User: The target is a bacterial ArsR family transcriptional regulator: MINKRILDINKALSNATRINILKWLKDPEGNFPPHKDLGHFNDGVCGQNIQIKSGLSQPTISHYLSGMHRAGLLISTRHGKWTYFKRNEKVIKEYLNTLHQEL

The starting design is an 88-residue minibinder: GERLEMFKILVLMVEEGKEDGDSPEETKEDIKEFIFIYANGDREVMENAMADAMRYFREEGLEEEYNVLLSVAEDDPDLLAFVERALN

Computed backbone of the complex, before any changes:
Amino acid sequence: MINKRILDINKALSNATRINILKWLKDPEGNFPPHKDLGHFNDGVCGQNIQIKSGLSQPTISHYLSGMHRAGLLISTRHGKWTYFKRNEKVIKEYLNTLHQEL
Amino acid sequence: GERLEMFKILVLMVEEGKEDGDSPEETKEDIKEFIFIYANGDREVMENAMADAMRYFREEGLEEEYNVLLSVAEDDPDLLAFVERALN
């Protein structure tokens, strides 16, 4: 039952910072300052705020976010010139159920 | 610096695509998304990063990486025109 999606997710979660991004996005209001342009977290957190909280370089955090989005872990939404990221709860739930079944 | 780090990540993404069995189109789309997020909504940053990366790949003899970026630029006529001017 292990498929390409599961392997992509395993690769995307291979380090602590990427796991922490998912954890931070569970509670955007508790982890991030309010967006000046959008004023809410309904579509997630902008990439710049995620980069700032991570303390990583822009290329590194961009690589992490794109990989997590490709794996299906994140949903991206564009408002103006900014991209916002939130957890894809359906995919995360399916992933955890698959691991529970197979491991 | 940061720009060289970005070039090295692009090289890594091309290699990862091959290791994962991705089609050339899948790798191209992954790189398009990476560059878009890297530029963080700044068109000028995207254009300069593309031109700088393509120049670096040409100078280093990294033809596969160069051609992937060229294919990305070919989907965006204004970007293609920009990189052609910057590289010549």

How does it sit on the target?

Reply: It uses two helices. On the first, E2, E5, M6, I9 and M13 cover the target around P59 and H63. On the second, I37 rests among the target's S62, L65, S66 and F85, flanked by the binder's F34 and Y38, while D30 pairs with target R70. All structures and binding changes described here are computed, not measured.

User: Each step mutates the best design so far, the parent sequence. What do E5Y and M6K do?

Reply: Predicted binding is far weaker. In the parent, E5 hydrogen-bonds to target S57 and T60, and both E5 and M6 touch target P59. The variant cannot be placed reliably, so its contacts are unknown and neither mutation can be singled out.

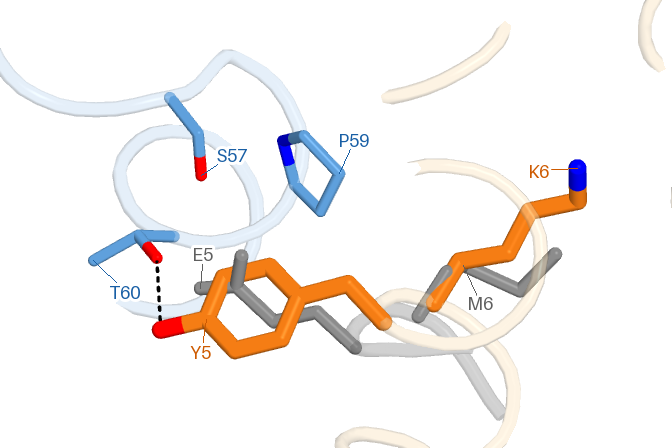
E5Y and M6K near target S57, P59 and T60, with old side chains gray, new ones orange and target residues blue. Dashes in these pictures mark polar contacts in a single prediction; the text follows the consensus of the predictions, so the two can differ.

User: What about Y38S?

Reply: It is a poorer predicted binder. Serine hydrogen-bonds to target S62 but gives up the ring's packing against Q58 and P59, and binder M6 also leaves P59. A small polar group apparently cannot replace that surface.

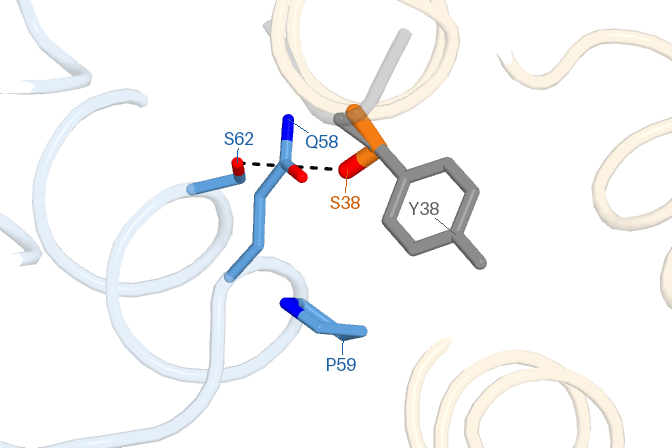
Y38S beside target Q58, P59 and S62.

User: And D22K, in the loop between the helices?

Reply: Predicted affinity is higher, and K22 joins the parent sequence. The contacts do not explain this: salt bridges to target K4 and R70 give way to a lysine near the like-charged R70, and binder I37 and Y38 lose backbone hydrogen bonds.

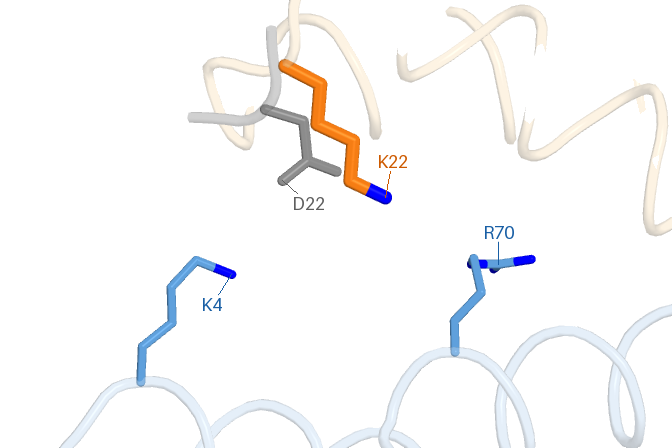
D22K with target K4 and R70.

User: How do M13A and I37Y fare together?

Reply: The variant is expected to be a much weaker binder. Alanine loses methionine's contact with target H63. Y37 reaches further than isoleucine and hydrogen-bonds to target H69 and S76, but burying a hydroxyl can cost more than such bonds repay. Either mutation could be responsible.

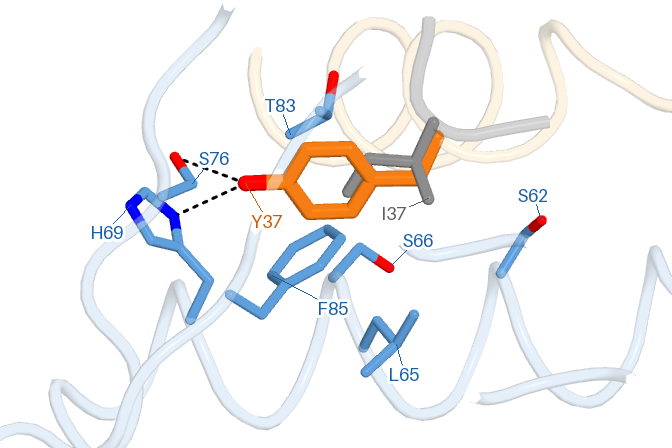
I37Y among target L65, H69, S76 and F85.

User: What happens with I37K and Y38G?

Reply: Predicted affinity is far lower, and no dependable bound arrangement emerges. Plausibly, lysine's charge is unwelcome where isoleucine meets target L65 and F85, while glycine removes the ring lying against target Q58 and P59 and may loosen the helix.

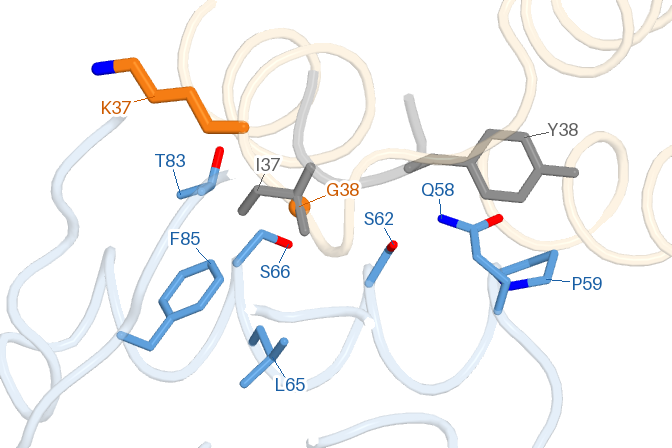
I37K and Y38G with target Q58, P59, L65 and F85.

User: And M13R with G41L?

Reply: This is a much poorer predicted binder. In the parent, M13 leans on target H63, and loop residue G41 only grazes target Q58. Arginine may suit that spot badly, or the loop may need glycine's flexibility, but the variant's placement is too uncertain to tell.

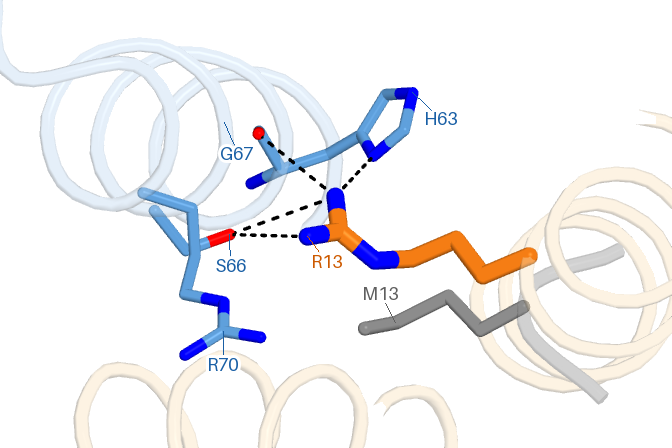
M13R near target H63, S66 and R70.

User: What does Y38W do?

Reply: Predicted binding is weaker. Tryptophan touches the same target residues as tyrosine, Q58, P59 and S62, and binder N40 gains a hydrogen bond to the backbone of target K81. These contacts give no clear reason, though the larger ring may fit less well.

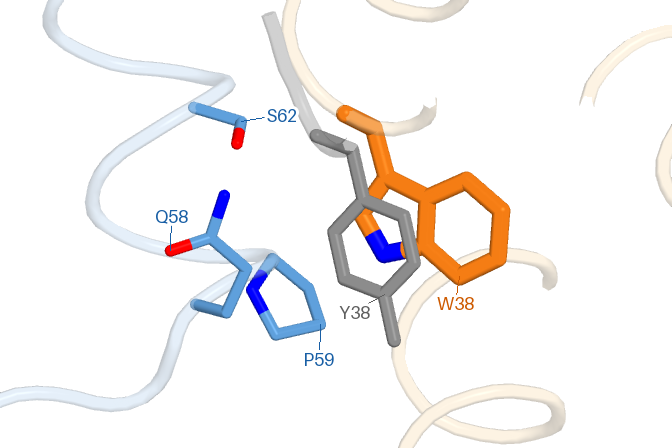
Y38W against target Q58, P59 and S62.

User: How about I37F with N40G?

Reply: Predicted affinity is essentially unchanged, so the parent sequence stays. Phenylalanine extends the packing to target H69, S76 and T83, while glycine gives up most of N40's contact with target W82. A gain and a loss may be cancelling.

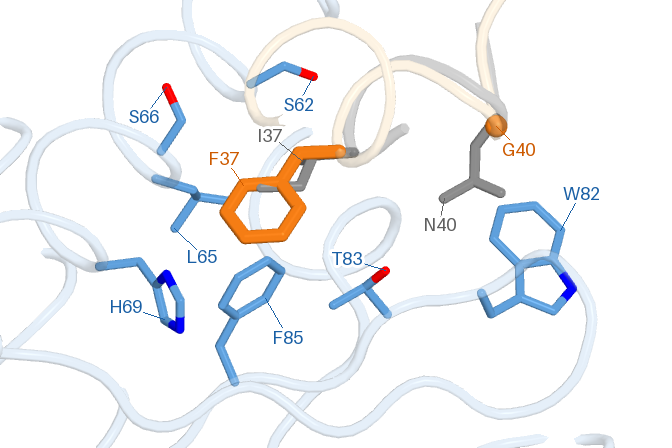
I37F and N40G with target L65, H69, W82 and F85.

User: And I37F with D30Y?

Reply: That pair makes a poorer predicted binder. Y30 lies against target S66 and R70 but loses aspartate's salt bridge to R70, while F37 keeps isoleucine's contacts with target L65, S66 and F85. The lost charge pair is a likely cause, though this step does not isolate it.

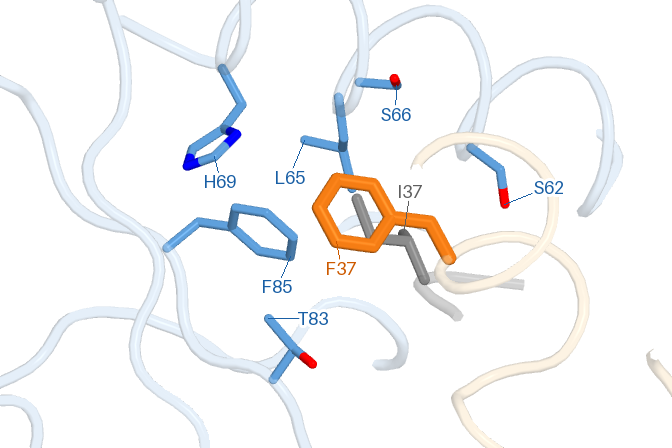
I37F beside target S62, L65, S66 and F85.

User: What about I37F with E5D?

Reply: Predicted binding is stronger, and both mutations are carried forward. The shorter D5 keeps the hydrogen bond to target S57, loses the one to T60 and touches P59. F37 still meets target L65 and F85 and adds H69, S76 and T83. Elsewhere, binder E33 gains a salt bridge to target R70, and binder N40 bonds to the target's K81 backbone. The ring may fill its site better, but the credit belongs to the pair.

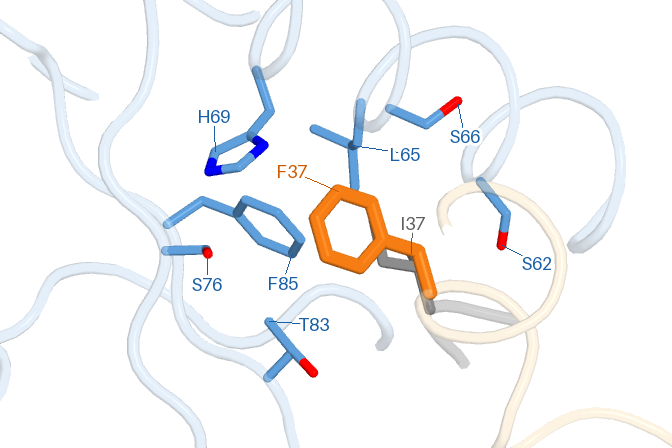
I37F among target L65, H69, S76, T83 and F85.

User: What comes of N40H and G41P?

Reply: Predicted affinity is lower. N40's contacts with target K81 and W82 disappear, neither new residue holds the target steadily, and binder F37 loses its backbone bond to target S62. Proline may reshape the loop, or histidine may fit poorly.

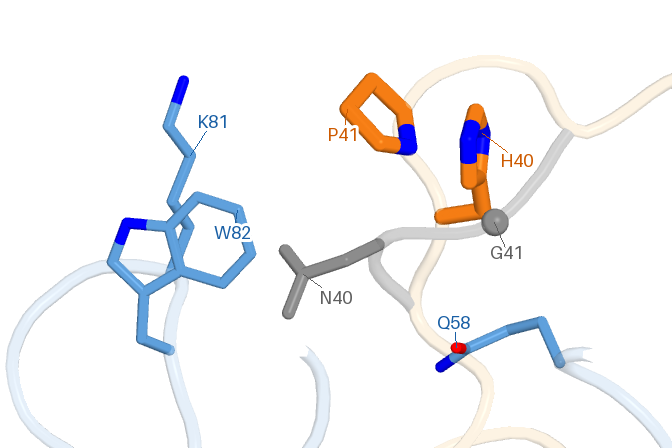
N40H and G41P near target Q58, K81 and W82.

User: And E2D with A39R?

Reply: The result is a better predicted binder and becomes the parent sequence. D2 touches target P59 just as glutamate does. Whereas A39 only brushes target R78, R39 hydrogen-bonds to the target's T83 and K81 backbone. Those bonds may outweigh the like charge of R78 and some lost packing by binder E33 and F37, although E2D could also contribute.

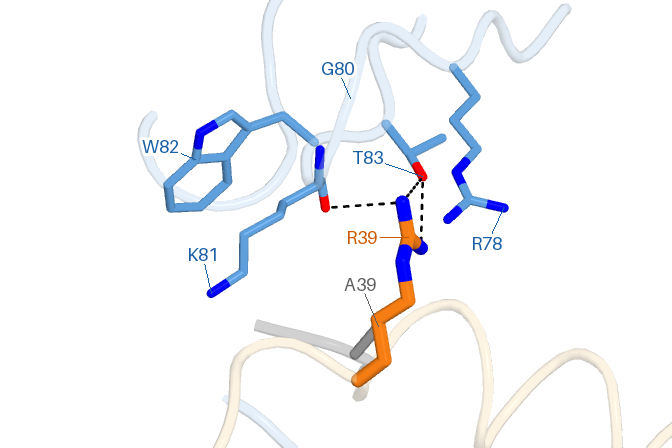
A39R with target R78, K81 and T83.

User: What does R39E do on its own?

Reply: It is expected to be a weaker binder. Glutamate forms a salt bridge with target R78 but loses the bonds to K81 and T83. This suggests that arginine's reach and hydrogen-bond donors matter more here than matching the neighbouring charge.

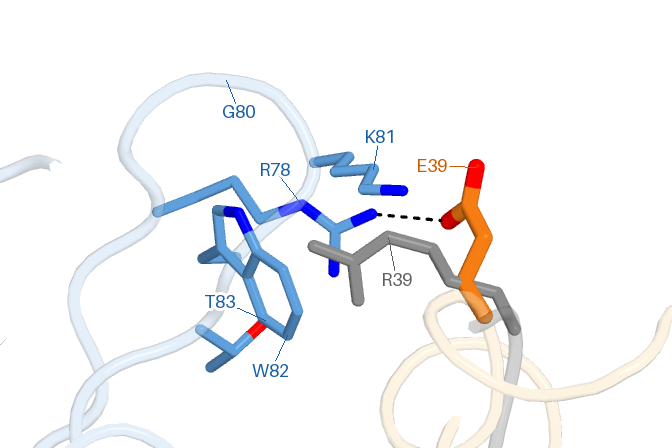
R39E with target R78, K81 and T83.

User: How does D30R fare?

Reply: Predicted binding is much weaker. Arginine finds a salt bridge with target D8, but it puts a positive charge beside target R70, where aspartate supplies a negative one. Turning that attraction into repulsion probably explains the drop.

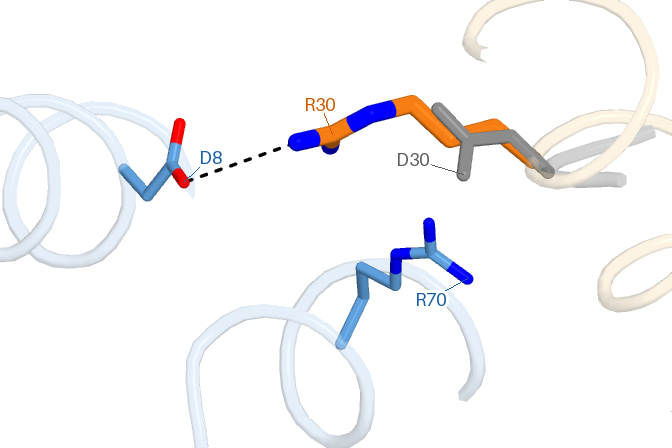
D30R with target D8 and R70.

User: What about D5S and F37Y?

Reply: Predicted affinity is far lower. Serine loses D5's hydrogen bond to target S57. Y37 keeps the ring's packing and adds bonds to target H69 and S76. Both steps containing Y37 fare badly, which casts suspicion on its hydroxyl, but each includes another mutation that removes a contact.

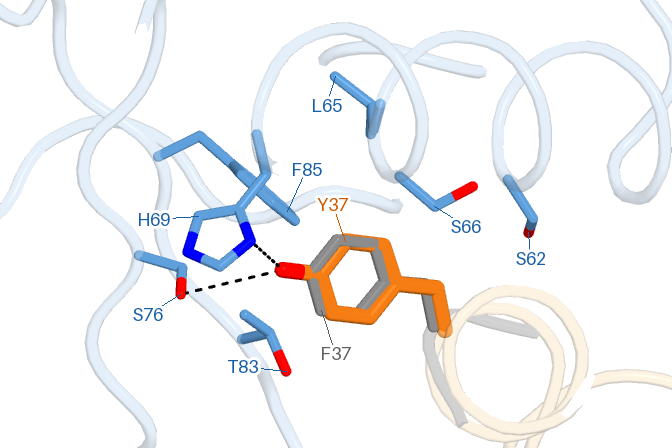
F37Y among target L65, H69, S76 and F85.

User: And L12K with R39Y?

Reply: They give a far poorer predicted binder. Tyrosine loses arginine's bonds to target K81 and T83 and finds no lasting replacement, and binder E33 loses its salt bridge to target R70. L12 only skims target H63 and K12 has no steady partner, so any harm from lysine may lie within the binder's own fold.

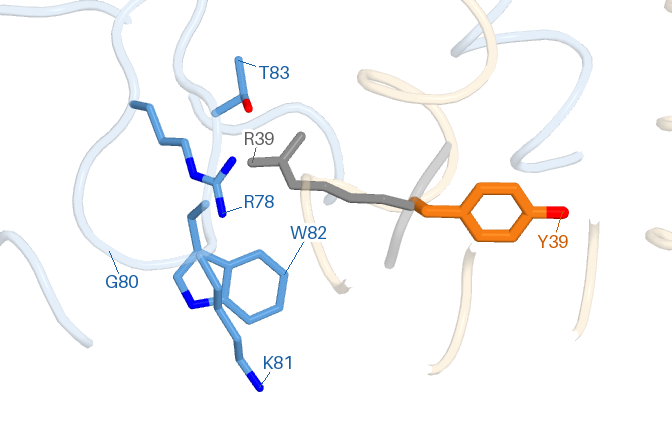
R39Y near target R78, K81 and T83.

User: Which design comes out best overall?

Reply: The one carrying E2D, E5D, D22K, I37F and A39R: GDRLDMFKILVLMVEEGKEDGKSPEETKEDIKEFIFFYRNGDREVMENAMADAMRYFREEGLEEEYNVLLSVAEDDPDLLAFVERALN

Its predicted binding is far stronger than the starting design's, and its interface is modelled with confidence.

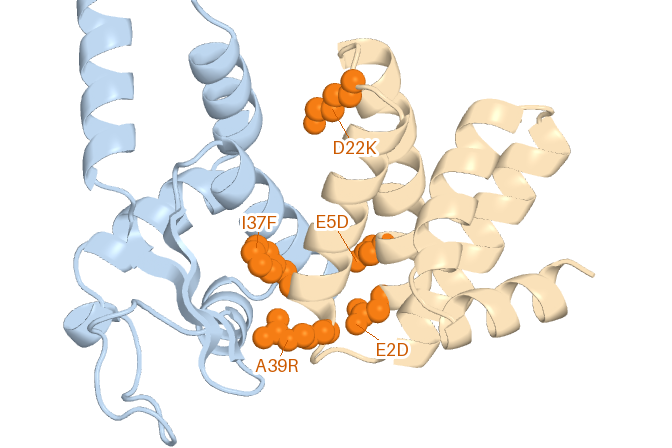
The final complex, with the target pale blue, the binder pale orange and side chains that differ from the start as orange spheres.

User: What does this target want from a binder?

Reply: The predictions favor a nonpolar side chain at binder position 37, phenylalanine in the best design, against target L65 and F85. Beside it, tyrosine at 38 suits target Q58 and P59 better than serine or tryptophan. Binder M6, I9, M13 and F34 cover target P59 and H63, though none is tested alone.

Around that core, they favor an acid at binder position 30 for target R70 and arginine at 39 for target K81 and T83. The best design also keeps an acid at 5 for target S57 and asparagine at 40 for target K81 and W82. Lysine is preferred to aspartate at 22, for unclear reasons.

They argue against arginine at 30 and glutamate at 39 and, less certainly because the mutations come in pairs, against lysine or tyrosine at 37 and replacing binder M13 or G41.